The starting design is a 71-residue minibinder that lays its first and third helices against a DUF4160 domain-containing protein from the Bacteroidota/Chlorobiota group. Every structure and binding effect described here is predicted by computer rather than measured.

Target sequence: MPTILLILGWRLFFYANEGNEPIHIHARKAEMECKYWLDTDTFDVKEAFTSNMNQQSKKEIKKIIYEHFDYIVSEWSKFFKK

Starting design: MNIDDLSPEELVDFSADLLVADDPAEELLEQAAAVARRIAKSAPPETAPFFERMYRRILRKLREARRRRRQ

The two are predicted to dock like this:
Amino acid sequence: MPTILLILGWRLFFYANEGNEPIHIHARKAEMECKYWLDTDTFDVKEAFTSNMNQQSKKEIKKIIYEHFDYIVSEWSKFFKK
Amino acid sequence: MNIDDLSPEELVDFSADLLVADDPAEELLEQAAAVARRIAKSAPPETAPFFERMYRRILRKLREARRRRRQ
Repeated sequence: MPTILLILGWRLFFYANEGNEPIHIHARKAEMECKYWLDTDTFDVKEAFTSNMNQQSKKEIKKIIYEHFDYIVSEWSKFFKK
Repeated sequence: MNIDDLSPEELVDFSADLLVADDPAEELLEQAAAVARRIAKSAPPETAPFFERMYRRILRKLREARRRRRQ
């Protein structure tokens, strides 16, 4: 699937078949992988799942998601034509 | 650097650190909220809503921090 962002070794992307789910972002860096929900009404980033991640790596990816929040929301709308 | 002089980009970086932290200092949250509100009021219409949402989110984090101190 196309990469939305490449930052600090993180690859952030969408799966094409998930357009009917609430807005979210997948991210991978080495063996680490995760999925986070973006709540546009409350400006929240909530964990869906994480794998092979510690607290520092979770903070790192959440910071990236907060910093790029509106960009990710915009790319979601474009990718799923919403 | 004085937090009151942060650029919009620097505020976003600073605020994101506070939002992901487990127990950020309440003074820093208060300062970040004040700067976010000021930036939102002077921002162009296309970007002001982002800073308004960030401002409200920082206030929510501050309320949660104050609640934790009472436990």

Binder helix 1 runs along a helical stretch of the target. Its V12 rests against target E67, A16 against K63 and L19 against Y66, while V20 nestles among target K59, K62, K63 and Y66. Binder D13 and D17 both form salt bridges to target K63, and D22, in the following loop, pairs with target K59.

From helix 3, binder F50, R53, M54 and R57 gather around F43 on a target strand. F50 also touches target D70, and R53 and R57 form salt bridges to target D70 and D44, respectively. Each candidate is built on and compared with the best design so far, called the reference.

The first candidate makes two substitutions in helix 3, F50W and M54L. The predicted outcome for binding is a decline. The larger W50 still meets target F43 and D70, and the branched L54 still meets F43. Elsewhere, binder R60 gains contact with target T42, but binder V20 loses target K63 and binder D22 loses its salt bridge to K59. Reshaping the cluster around F43 may shift how helix 1 sits, though neither substitution can be blamed alone. The starting design remains the reference.

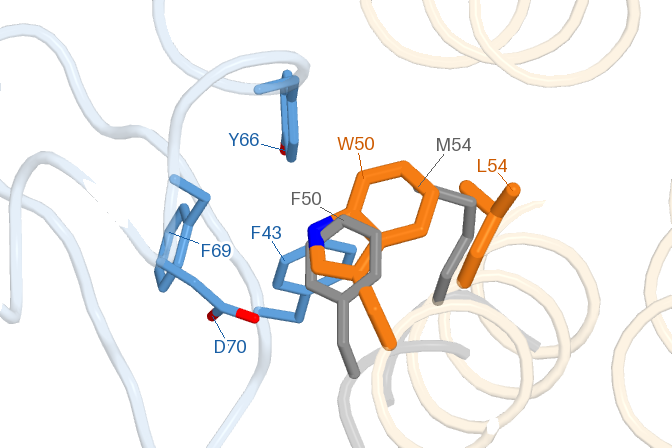
F50W and M54L are shown with old side chains in gray, new ones in orange, and target F43, Y66, F69 and D70 in blue. Dashes in these pictures mark polar contacts in a single prediction; the text counts only contacts that most of the models share.

Y55A, applied to this binder, yields a tighter predicted binder. Neither the tyrosine nor the alanine at this helix 3 position holds a steady contact with the target, so the contacts do not explain the gain. Y55A is carried forward.

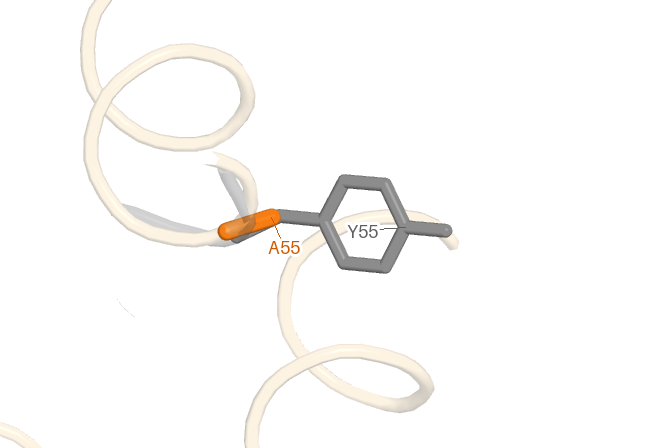
Y55A is shown, with no target residue near enough to draw.

For D17S with R70M, the computed effect on binding is favorable. In helix 1, D17 lies against target K63 and forms a salt bridge with it, whereas the smaller S17 offers a hydrogen bond. Binder position 70, in helix 3, has no lasting target contact in either form. A neutral hydroxyl appears to be an adequate partner for K63, perhaps because it costs less to strip of water than a carboxylate, but the credit cannot be divided. Both substitutions join the reference.

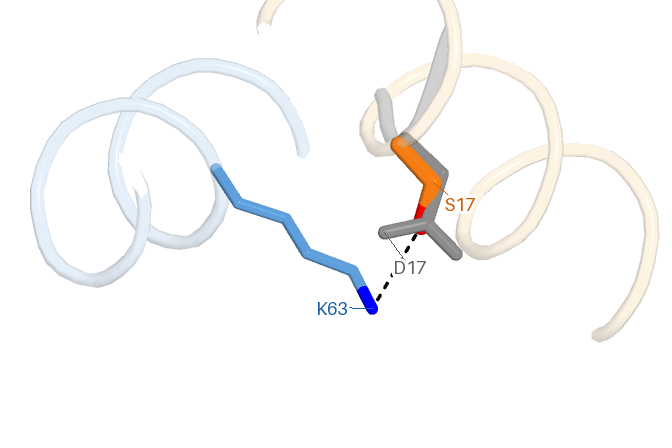
D17S is shown beside target K63.

Against the reference, R57Q is predicted to leave a much poorer binder. Arginine lays its long side chain on target F43 and pairs its charge with target D44. Glutamine still touches F43 but gives D44 only a neutral hydrogen bond. Binder R60, which also forms a salt bridge to D44 in the reference, loses that link, while binder L19 gains contact with F43. The likely cost is that the target's aspartate loses both positive partners. R57 stays.

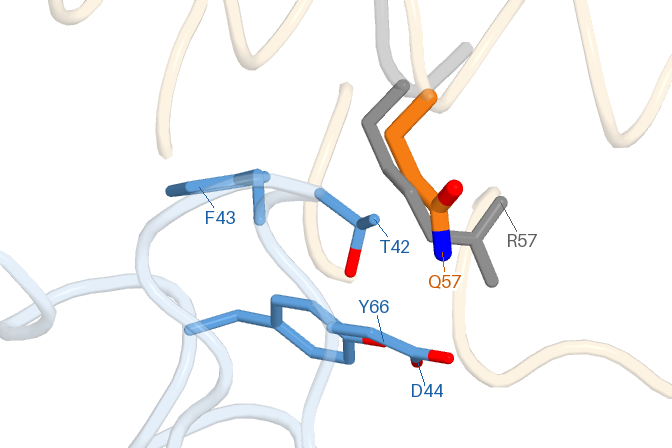
R57Q is shown with target T42, F43, D44 and Y66.

Relative to the reference, L19K with F50V makes the modelled interaction far weaker. Beforehand, binder L19 covers target Y66, and binder F50 lies against target F43 and D70. Afterward the binder cannot be placed reliably, so there are no new contacts to interpret. Putting a charge in place of leucine and shrinking phenylalanine to valine plausibly undermines hydrophobic packing on both helices, although their separate costs are unknown. Neither is kept.

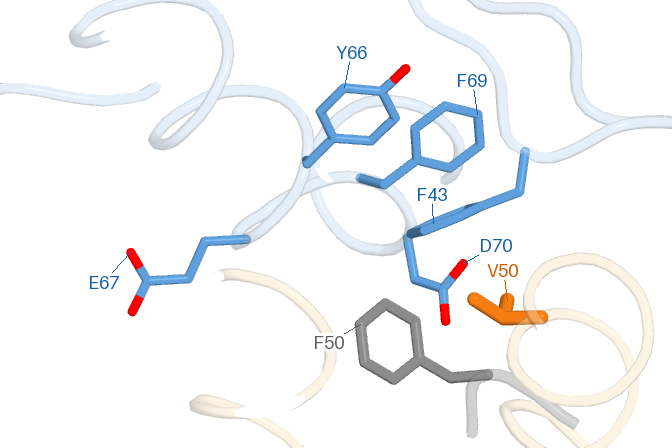
F50V is shown with target F43, Y66, E67, F69 and D70.

Next, V12T and D13S are made in helix 1. The predicted outcome is an improvement in binding. Threonine has a branched shape like valine's and keeps the contact with target E67. D13 forms a salt bridge to target K63 but also holds its negative charge close to E67, while S13 hydrogen-bonds to both. A hydroxyl can donate and accept hydrogen bonds, so it probably suits these neighboring opposite charges better and removes a repulsion. Serine is not tested alone, however, and the pair enters the reference together.

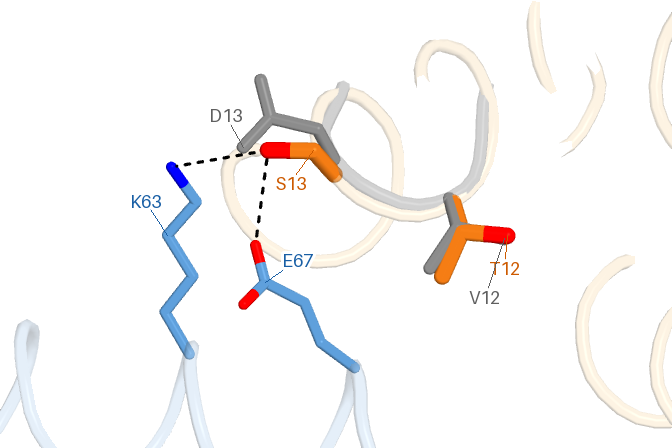
V12T and D13S are shown with target K63 and E67.

Applying P44S yields a binder expected to be about equivalent to the reference. Serine is more flexible than proline, but neither steadily engages the target from this binder loop. The reference is unchanged.

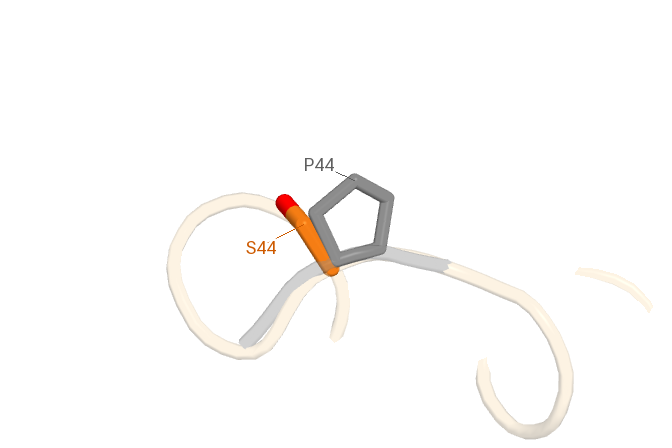
P44S is shown, with no target residue within drawing range.

For Q31T, the predicted effect on binding is roughly neutral. One polar side chain replaces another on binder helix 2, without a stable target contact before or after. Q31 is retained.

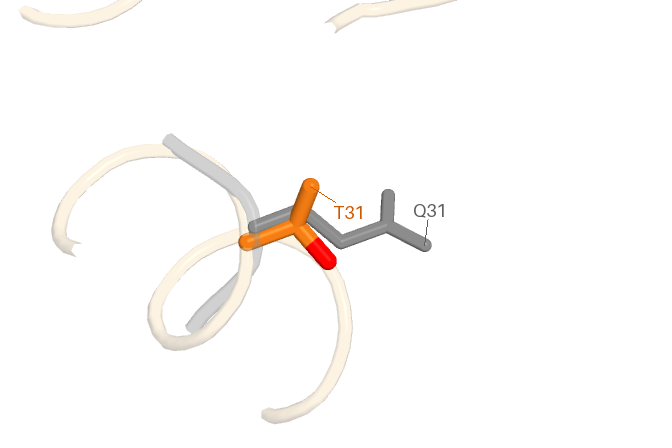
Q31T is shown, with no target residue close enough to include.

Against the reference, I3V with A25S is predicted to leave binding essentially unchanged. One trims a hydrophobic side chain and the other adds a hydroxyl, both at binder loop positions that make no regular contact with the target. The pair is set aside.

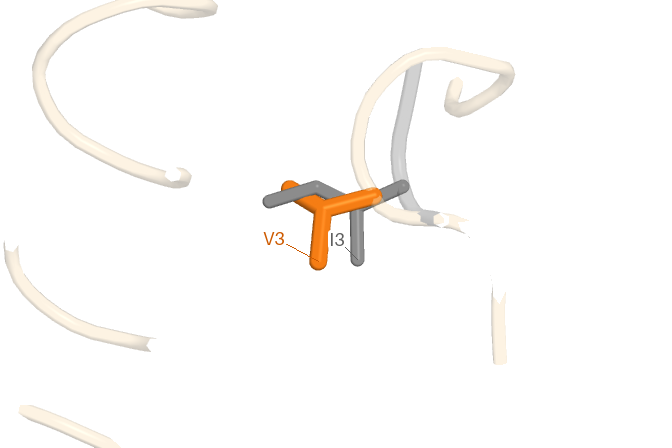
I3V is shown, with the target too distant to draw.

Relative to the reference, P44S with L59E makes the computed interaction neither clearly stronger nor weaker. The loop serine now comes with a new negative charge on helix 3, but neither position takes hold of the target in either form. Neither substitution is adopted.

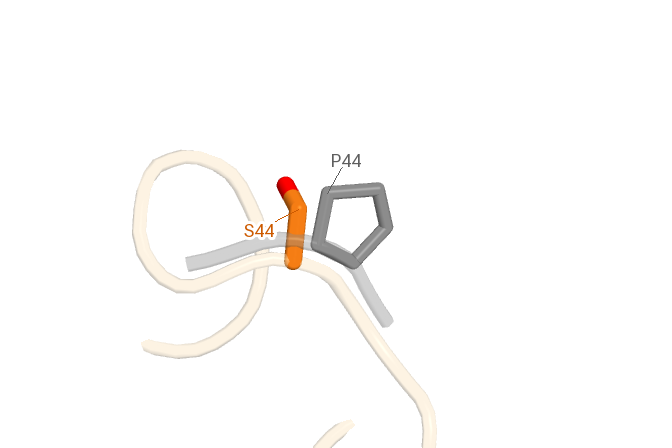
P44S is shown in this paired candidate, with no target residue near enough to appear.

Another candidate combines S7N and E46A. The predicted outcome is little change in binding. These binder loop residues have no steady target partners, so the added amide gains no contact and the removed carboxylate breaks none. The reference stands.

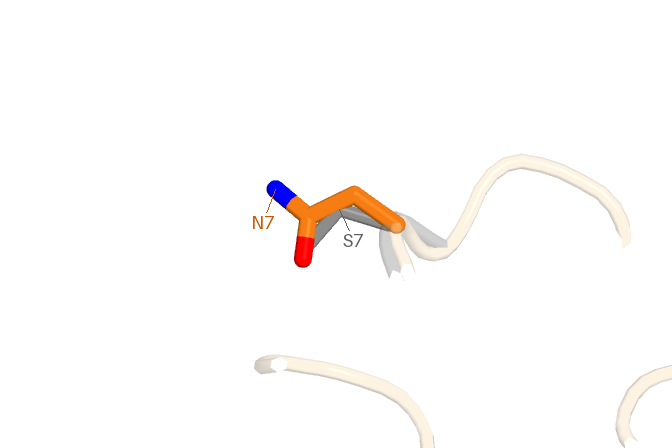
S7N is shown, with no target residue in range.

S7N with P8A yields a binder modelled as comparable to the reference. Replacing the proline at the start of helix 1 could loosen the local backbone, but both positions remain outside the interface. The candidate is not kept.

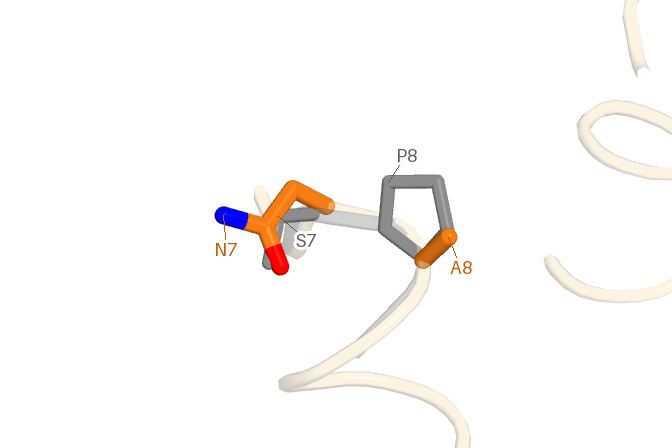
S7N and P8A are shown, with no target residue close enough to draw.

For L59E alone, the expected effect on binding is about neutral. As in its pairing with P44S, neither leucine nor glutamate makes a lasting target contact. Even a helix that carries much of the interface has positions that seem to tolerate very different chemistry. L59 stays.

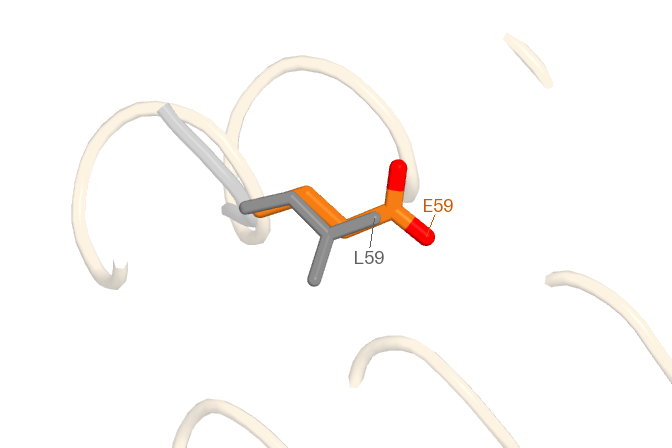
L59E is shown, with the target beyond drawing range.

Against the reference, D5E with K41E is predicted to leave binding much as it is. The first lengthens an acidic loop residue and the second reverses a charge on helix 2. Neither binder site has a steady target partner before or after, and neither substitution is carried forward.

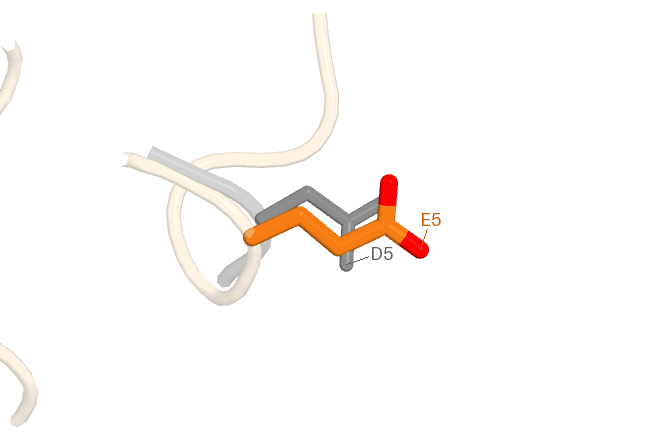
D5E is shown, with no target residue near enough to include.

Relative to the reference, S7N with R66K makes no appreciable difference to the predicted interaction. The binder's loop residue stays polar and its helix 3 residue stays positive, and both remain free of sustained target contact. The reference holds.

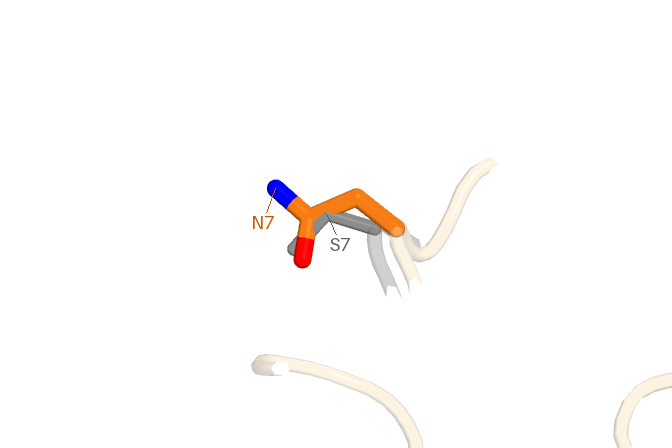
S7N is shown in this candidate, with no target residue close enough to appear.

The substitution R57Y is made in helix 3. The predicted outcome for binding is a decline. In the reference, arginine lies against target F43 and D44 and forms a salt bridge with D44. Tyrosine keeps that packing, reaches target Y66, and hydrogen-bonds to both D44 and Y66. Yet the salt bridge is gone, and binder R60 loses its hydrogen bond to the backbone of target T42. The loss is smaller than with glutamine, possibly because of the added contacts, but both variants suggest that neutral hydrogen bonds do not replace the charge here. R57 is retained.

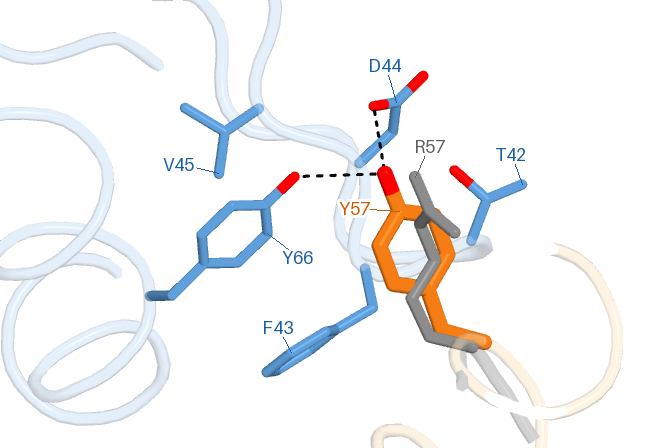
R57Y is shown with target T42, F43, D44, V45 and Y66.

A16T with M70R yields a binder predicted to be about equal to the reference. In helix 1, alanine simply rests on target K63, whereas threonine hydrogen-bonds to K63 and E67 and lies against Y66 and E67. Meanwhile binder S13 loses its hydrogen bond to E67 and gains one from its backbone to K63, so the bonding may be rearranged more than strengthened. Restoring arginine at binder position 70 adds no steady contact. Neither substitution is kept.

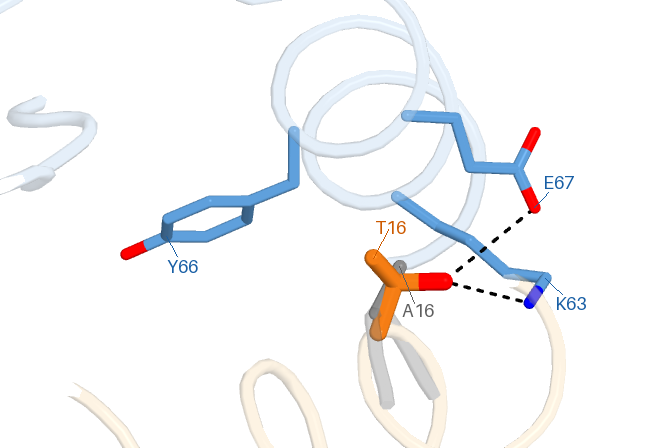
A16T is shown with target K63, Y66 and E67.

The best design overall carries V12T, D13S, D17S, Y55A and R70M. It is predicted to bind far better than the starting design, and its interface is modelled with confidence.

Final design: MNIDDLSPEELTSFSASLLVADDPAEELLEQAAAVARRIAKSAPPETAPFFERMARRILRKLREARRRRMQ

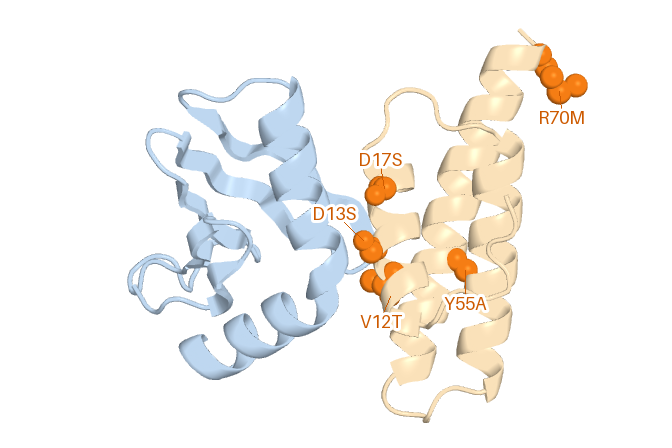
The final complex is shown with the target in pale blue, the binder in pale orange, and side chains that differ from the start as orange spheres.

For this target, the predictions favor hydrophobic cover for its aromatic residues, with binder F50 and M54 on target F43, and binder L19 and V20 on target Y66. Beside that cover they favor complementary charges: binder R57 and R60 at target D44, with R60 also reaching the T42 backbone. The salt bridges from binder R53 to target D70 and from binder D22 to target K59 remain in the final design, though neither residue is substituted. Facing the mixed charges of target K63 and E67, the favored set is small and neutral: binder T12, S13, A16 and S17.

The predictions argue against removing the positive charge at binder position 57, even in return for extra contacts, and against disturbing the hydrophobic cover with F50W plus M54L or L19K plus F50V. An acid close to target E67 is probably also best avoided. Substitutions outside the interface mostly leave predicted binding where it is, with Y55A the clear and unexplained exception.